The target is a DUF7768 domain-containing protein from Lachnospiraceae, or possibly one domain of it.

Target sequence: MKIIYICSPYHAGSEKILKRNIEYAKELTREILLRGDAAITVHLYMTQCLSEENEKERNIGLTAGMDILRRCDGIIVGEKFGISEGMSKEIRCAKDGNMTIEYRD

Starting nanobody, numbered sequentially along the chain: QVQLVESGGGLVQPGGSLRLSCAASRSISTNSIWGWYRQAPGKERESVASHLPNGSTLYADSVKGRFTISRDNAKNTVYLQMNSLKPEDTAVYYCTTWDIFTSEESWGQGTQVTVSS

Predicted structure:
Amino acid sequence: MKIIYICSPYHAGSEKILKRNIEYAKELTREILLRGDAAITVHLYMTQCLSEENEKERNIGLTAGMDILRRCDGIIVGEKFGISEGMSKEIRCAKDGNMTIEYRD
Amino acid sequence: QVQLVESGGGLVQPGGSLRLSCAASRSISTNSIWGWYRQAPGKERESVASHLPNGSTLYADSVKGRFTISRDNAKNTVYLQMNSLKPEDTAVYYCTTWDIFTSEESWGQGTQVTVSS
Repeated sequence: MKIIYICSPYHAGSEKILKRNIEYAKELTREILLRGDAAITVHLYMTQCLSEENEKERNIGLTAGMDILRRCDGIIVGEKFGISEGMSKEIRCAKDGNMTIEYRD
Repeated sequence: QVQLVESGGGLVQPGGSLRLSCAASRSISTNSIWGWYRQAPGKERESVASHLPNGSTLYADSVKGRFTISRDNAKNTVYLQMNSLKPEDTAVYYCTTWDIFTSEESWGQGTQVTVSS
């Protein structure tokens, strides 16, 4: 069983886009779970605990998310709705660590 | 499935204020989005305001600065404070919840808001 970090968009200026992003993250999580791996979808749970509007809390979440990513066996990158700046940082982190990277659209 | 009951609608003059309430039949998960939608005659239903699990809020551009959504977890209730009301705000207002984990969605029956001189 491998531990796979879920990389997909979260932040949105509208409820419609936010729900879309959440559903996509759940779809990717479901795929990883059903193949017999563990999924780490930090933007689904950290956003329950930390405010995106608070710069300090946003930075805490980004730092913690990167540390979690470096401890995962791989990353899955959901490209269906594009690559955000935050996602680009996660992908770069995974490449620097020679992690297995999977792409989905 | 949770039941949602809206109240506080009515007739108000332009520039007036109303406060809508939405009470849930049971405790709503903190992992839920509370929302207010509205539907004017002959128009599609639109999102007005959303209250996210972390306390952040989203608003339609047309209501920013005039409407405020708030949540009272102890009362299982969400509110929509509507200030500086305009005739264009006339609609049926619906309360919603969407559970992020289960994707369970619930809608109230709606409350009429009419802004007319």

Every structure and binding effect here is inferred by computation, not observed in an experiment.

The first mutant changes the binder's CDR2: Asn54 to Ser, Ser56 to Lys and Leu58 to Ser. Asn54 hydrogen-bonds to the backbone of the target's Thr47 and Leu50, Ser56 grazes its Ser51–Glu53 loop, and Leu58 rests on its Ser14. Is binding better afterward, or not?

Prediction: Not. It's much worse. The mutant finds no reliable placement on the target, so no single replacement can be blamed. The starting design remains the baseline.

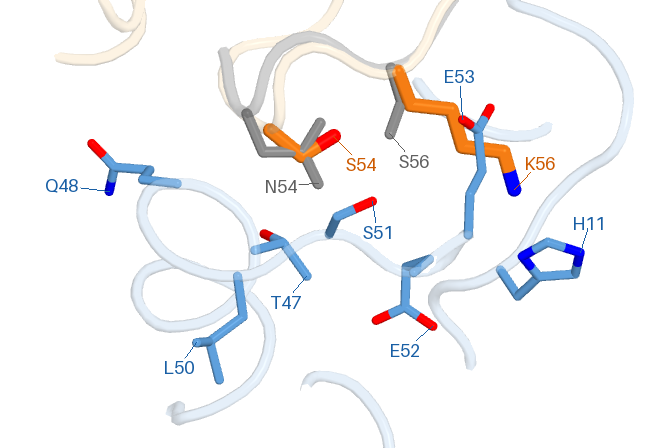
Asn54 to Ser and Ser56 to Lys, overlaid on the earlier pose near the target's Thr47, Gln48 and Leu50–Glu53, with old side chains gray, new ones orange and target residues blue. The close-ups each come from a single predicted structure, whose polar contacts are dashed; only those that persist from model to model count as bonds in the text.

Take the binder's Asn54 to Ala and Ser56 to Asp instead, along with Asn31 to Leu, a CDR1 position that hydrogen-bonds to the target's Gln48. Does the binder bind more or less avidly?

Prediction: More avidly, it seems, and this becomes the baseline. Leu31 lies against the target's Gln48, and Ala54 against its Leu50. Asp56 nestles along the target's Ser51–Glu53 loop, hydrogen-bonding to Ser51 and the Glu52 backbone, while the binder's Thr57 gains a backbone hydrogen bond to Glu53. These bonds may outweigh the like charges of Asp56 and Glu53, though the three replacements share the credit.

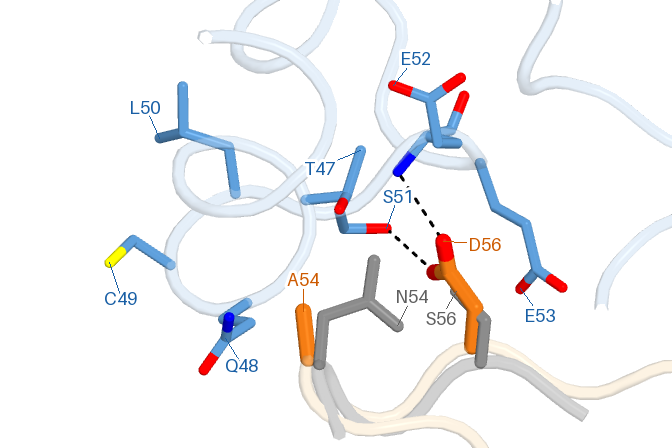
Asn54 to Ala and Ser56 to Asp beside the target's Thr47–Glu53.

The binder's Leu52, in CDR2, sits against Leu18 on a target helix. Say whether Leu52 to Phe hurts or helps binding.

Prediction: Hurts, badly. Phe52 still meets Leu18, but the binder's Ile33 and Tyr37 lose interactions with the target's Glu15, and Ala54 leaves the target's Leu50. The larger ring probably props the surfaces apart.

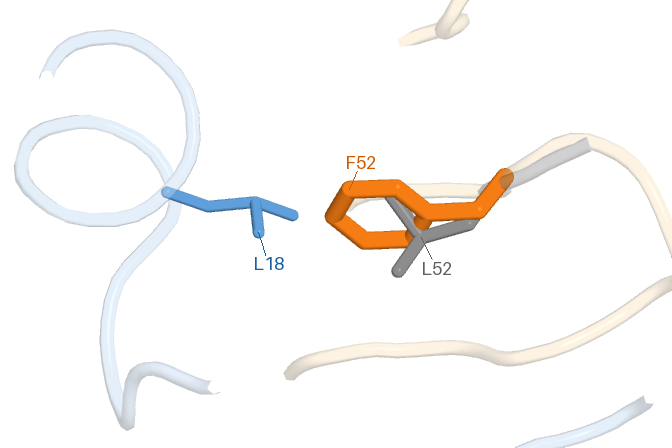
Leu52 to Phe beside the target's Leu18.

Next come Asp56 to Leu, Thr57 to Pro and Trp98 to Arg. The first two positions hold the target's Ser51–Glu53 loop, while Trp98, in CDR3, covers its helical Lys19, Ile22 and Glu23. Is this mutant predicted to be the better binder?

Prediction: No, far worse, with no dependable binding pose. Leucine cannot make aspartate's hydrogen bonds, proline lacks a backbone NH, and arginine swaps a broad ring for a positive charge near the target's Lys19. Any of these could contribute.

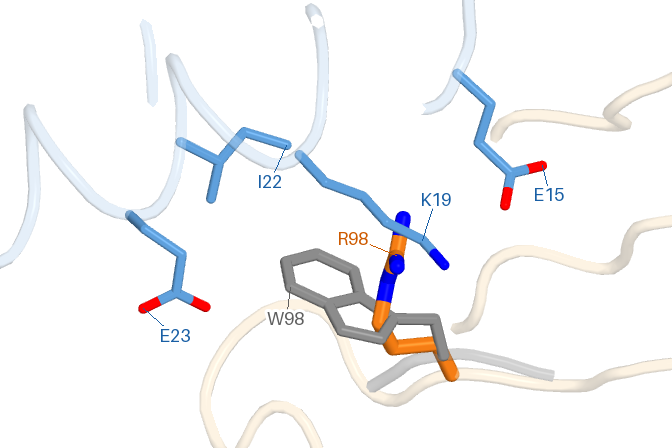
Trp98 to Arg, overlaid on the earlier pose near the target's Lys19, Ile22 and Glu23.

The binder's Leu31 leans on the target's Gln48. If Leu31 to Ser were made, would you call the result a stronger or weaker binder?

Prediction: Stronger, and Ser31 joins the baseline. It only brushes Gln48, so the contacts do not explain the gain. A small polar group may simply suit this polar neighbor better than a greasy one.

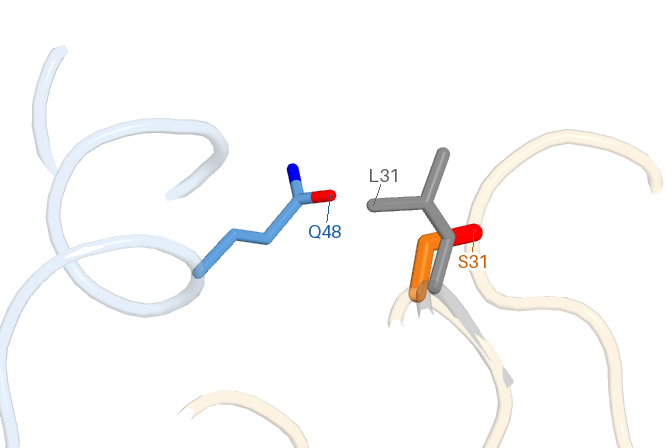
Leu31 to Ser beside the target's Gln48.

The binder's Asp56 hydrogen-bonds to a target loop that carries the acidic Glu52 and Glu53. Is binding better after Asp56 to Lys, or not?

Prediction: Not. It's far worse. Lys56 does form a salt bridge with Glu52, but aspartate's hydrogen bonds disappear. So do the binder's Thr57 bond to Glu53, Tyr37 bond to Lys19 and Ala54 contact with Leu50, although Ile33 now reaches Lys19. A close fit to this loop apparently matters more than opposite charge.

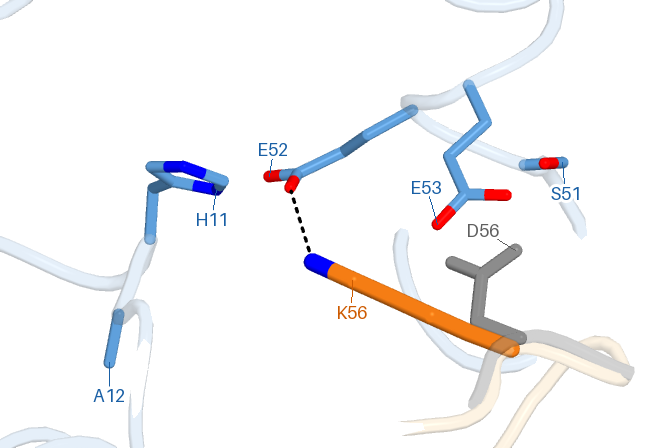
Asp56 to Lys beside the target's Ser51, Glu52 and Glu53.

The binder's Thr57 hydrogen-bonds through its backbone to the target's Glu53. After Thr57 to His, does the binder bind more or less avidly?

Prediction: Apparently neither; binding looks unchanged, and the baseline keeps Thr57. Histidine preserves the backbone bond, which probably explains the tolerance. The binder's Tyr37 loses its bond to the target's Lys19 at no evident cost.

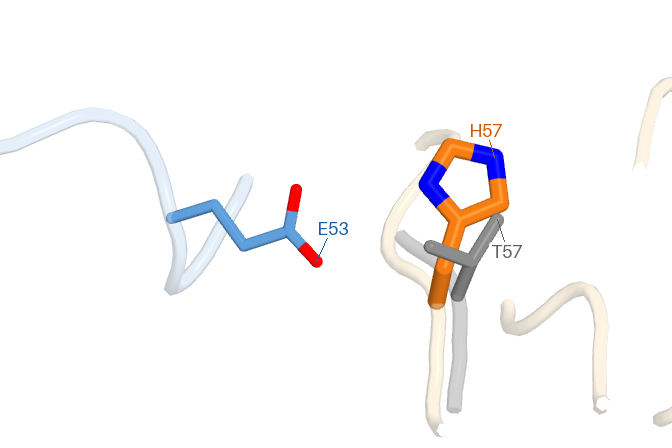
Thr57 to His beside the target's Glu53.

The binder's Ile33 touches the target's Glu15, Ala54 touches Leu50, and Phe101 rests on Gln48 while its backbone bonds to Lys26. Say whether Ile33 to Asn, Ala54 to Tyr and Phe101 to Gln together hurt or help.

Prediction: They hurt greatly, and the model cannot settle on a bound arrangement. Tyrosine may be too bulky for alanine's place, but all three CDRs change at once and the cause stays open.

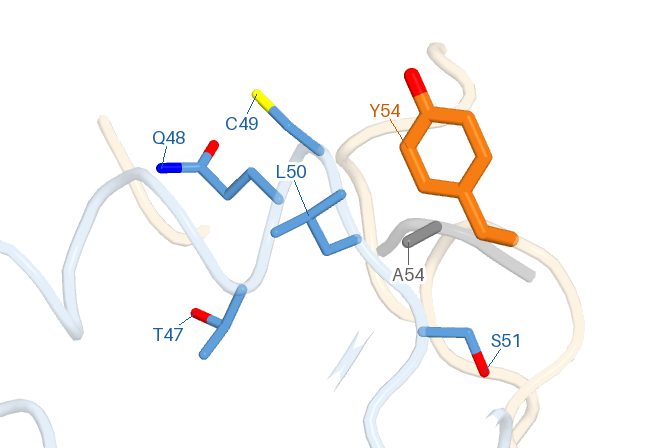
Ala54 to Tyr near the target's Thr47–Ser51.

Return to Asp56 to Leu, Thr57 to Pro and Trp98 to Arg, now with Ser31 in the binder. The old residues still engage the target's Ser51–Glu53 loop and its Lys19, Ile22 and Glu23. Is the mutant predicted to be the better binder here?

Prediction: No, far worse again, and still without a trustworthy pose. Ser31 evidently cannot make up for disturbing both the loop and helix contacts.

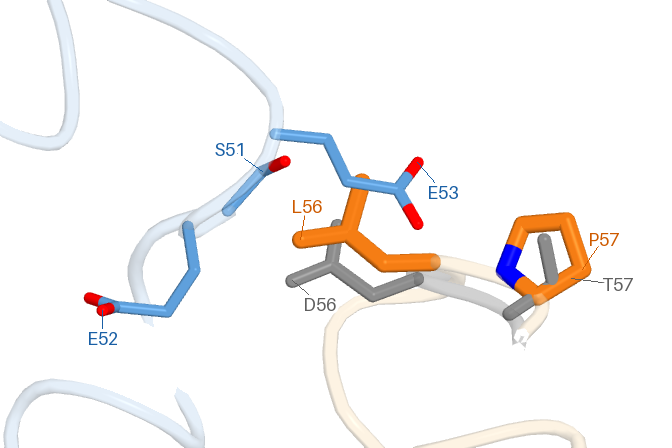
Asp56 to Leu and Thr57 to Pro, overlaid on the earlier pose near the target's Ser51–Glu53.

The binder's Ser50 hydrogen-bonds to the target's Glu15, Ser103 bonds to Glu23 and Lys26, and Glu105 forms a salt bridge with Lys19. With Ser50 to Asn, Ser103 to Gly and Glu105 to Asp, would you expect a stronger or weaker binder?

Prediction: Weaker. Asn50 touches Glu15 without bonding, Gly103 has no hydroxyl to offer, and Asp105, presumably too short, makes no lasting contact. The binder's Tyr37 also lets go of Lys19. The combined loss of polar links to this charged helix is the likely cause.

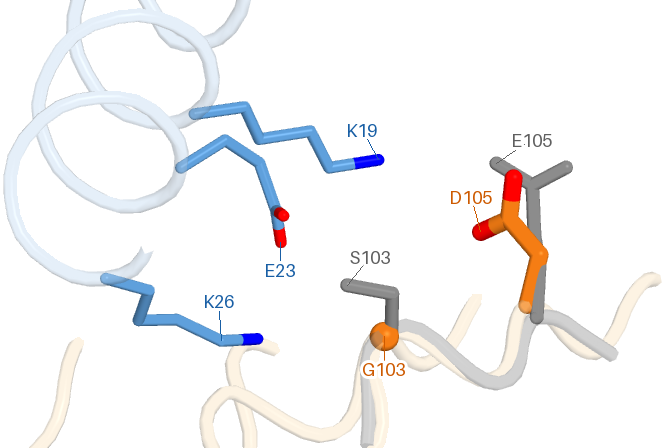
Ser103 to Gly and Glu105 to Asp near the target's Lys19, Glu23 and Lys26.

Consider Ser31 to Leu, Ser50 to Gly and Thr57 to Asn. These binder residues respectively skim the target's Gln48, bond to Glu15 and make a backbone bond to Glu53. Is binding better afterward, or not?

Prediction: Not. It's much worse. Leu31 regains its contact with Gln48, but Gly50 and Asn57 hardly reach their partners. The binder's Leu58 shifts from the target's Gly13 to Leu18, and Tyr37 loses Lys19. The missing hydrogen bonds probably add to the cost of undoing Ser31.

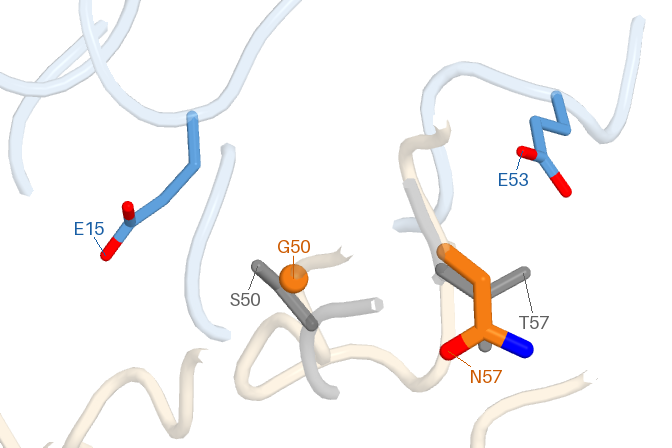
Ser50 to Gly and Thr57 to Asn near the target's Glu15 and Glu53.

The binder's Ala54 meets the target's Leu50, Asp56 grips the adjoining loop, and Asp99 has no consistent partner. After Ala54 to Asn, Asp56 to Asn and Asp99 to Glu, does it bind more or less avidly?

Prediction: Less avidly, it seems. Asn54 recovers its bonds to the backbone of the target's Thr47 and Leu50, and Glu99 stays unengaged. Asn56, however, holds only Ser51, and the binder's Thr57 loses Glu53. Unlike asparagine, aspartate accepts hydrogen bonds at both tips of its side chain, which may suit this loop better.

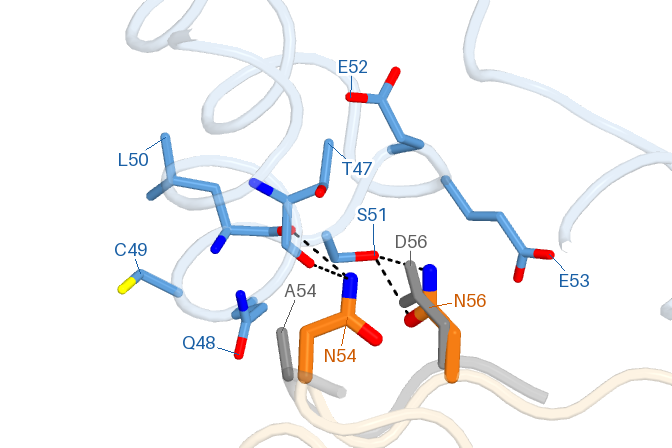
Ala54 to Asn and Asp56 to Asn beside the target's Thr47–Glu53.

The binder's Asp56 and Thr57 both hydrogen-bond to the target's Ser51–Glu53 loop. Say whether Asp56 to Tyr with Thr57 to Ile hurts or helps.

Prediction: Hurts, severely. Ile57 keeps the backbone bond to Glu53, whereas Tyr56 merely lies against Glu53. Losing aspartate's bonds is the likelier explanation, although isoleucine is not tested alone.

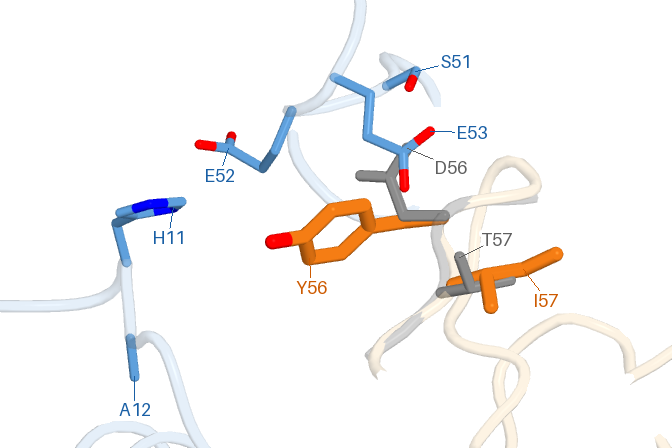
Asp56 to Tyr and Thr57 to Ile beside the target's Ser51–Glu53.

Now pair Leu52 to Asp with Thr57 to Ser, at the binder positions that touch the target's Leu18 and Glu53. Is this mutant predicted to be the better binder?

Prediction: No, far worse. Ser57 retains the backbone bond, but Asp52 abandons Leu18 and only grazes the target's Tyr10 and Thr47. The binder's Tyr37 and Ser50 lose their bonds to Lys19 and Glu15, respectively. A charge is probably a poor partner for nonpolar Leu18.

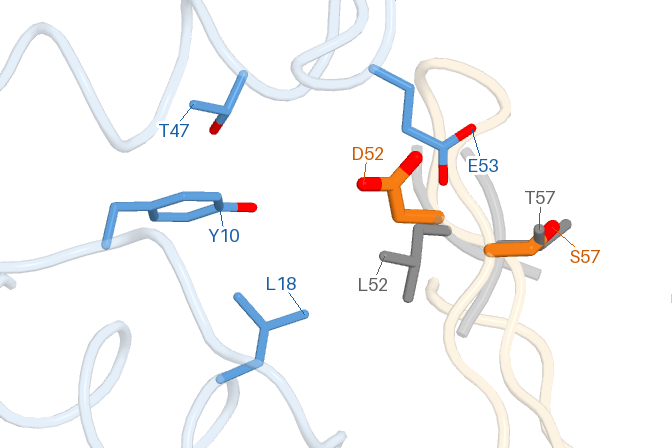
Leu52 to Asp and Thr57 to Ser near the target's Tyr10, Leu18, Thr47 and Glu53.

The binder's Ala54 sets its methyl group against the target's Leu50. If Ala54 to Leu were made, would you call the result stronger or weaker?

Prediction: Weaker. Leu54 touches more of the target, spanning Gln48, Cys49 and Leu50, so contacts alone do not account for the drop. It may crowd the site or cover backbone groups that it cannot hydrogen-bond to.

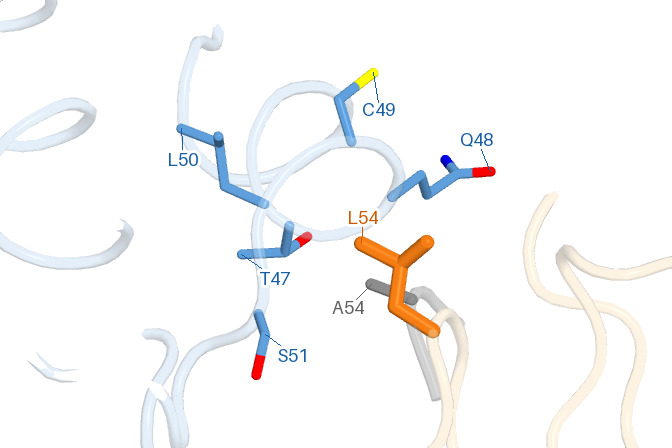
Ala54 to Leu beside the target's Thr47–Ser51.

Go back to the binder's Leu52, seated on the target's Leu18. Is binding better after Leu52 to Pro, or not?

Prediction: Not. It's worse. Pro52 scarcely reaches Leu18. The binder's Ile33 and Leu58 take up contact with it, but Tyr37 and Thr57 lose their bonds to the target's Lys19 and Glu53. Together with the phenylalanine and aspartate mutants, this suggests that leucine's shape and nonpolar character both matter.

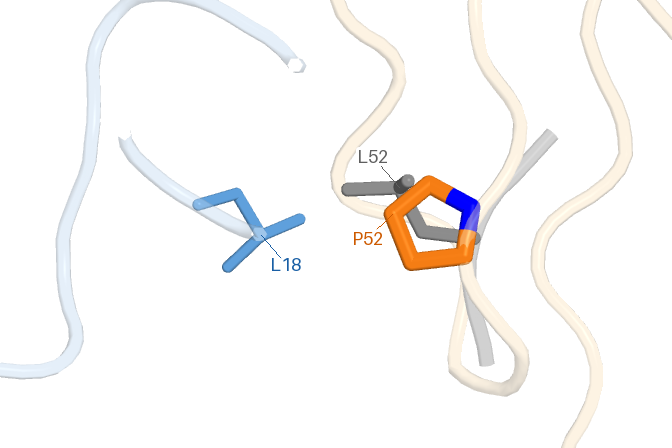
Leu52 to Pro beside the target's Leu18.

The binder's Ile28, in CDR1, has no regular target contact. Its Phe101, in CDR3, rests on the target's Gln48 and makes a backbone bond to Lys26. After Ile28 to Val and Phe101 to Thr, does it bind more or less avidly?

Prediction: More avidly, it seems, and both replacements are kept. Val28 stays clear of the target, Thr101 preserves the Lys26 bond, and the binder's Ser31 now hydrogen-bonds to Gln48. Removing the ring may free Gln48 for that bond, but neither replacement is tested separately.

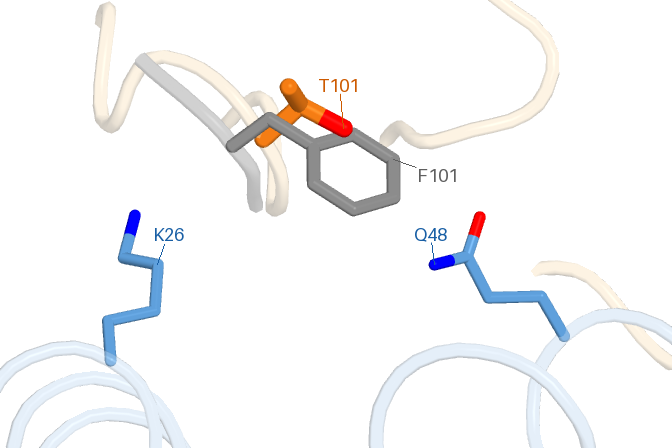
Phe101 to Thr beside the target's Lys26 and Gln48.

This mutant is the best overall, predicted to bind far better than the starting design, with a confidently modelled interface. It carries Ile28 to Val, Asn31 to Ser, Asn54 to Ala, Ser56 to Asp and Phe101 to Thr.

Final sequence: QVQLVESGGGLVQPGGSLRLSCAASRSVSTSSIWGWYRQAPGKERESVASHLPAGDTLYADSVKGRFTISRDNAKNTVYLQMNSLKPEDTAVYYCTTWDITTSEESWGQGTQVTVSS

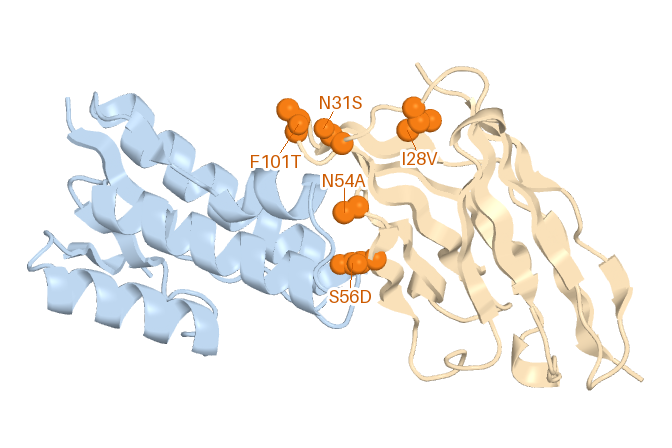
The final complex, with the target pale blue, the binder pale orange and side chains that differ from the start as orange spheres.

What does this target want from a binder? Along its Glu15–Lys26 helix, the predictions favor nonpolar contacts flanked by polar ones. The binder's Leu52 fits against Leu18, and Trp98 and Ile100 cover Ile22. Around them, the binder's Tyr37 and Ser50 hydrogen-bond to Glu15, Ser103 bonds to Glu23 and Lys26, and Glu105 pairs with Lys19. Of these positions, only 52 is tested alone.

Near the target's Gln48 and Leu50, the predictions favor small binder side chains: serine at 31, alanine at 54 and, less certainly, threonine at 101. At its Ser51–Glu53 loop, they favor aspartate at binder position 56 despite the neighboring acids, supported by the backbone bond from position 57, where threonine or histidine serves. They disfavor changing Leu52, adding bulk at 54, stripping the polar links to the helix, and trading the hydrogen bonds of Asp56 for an opposite charge.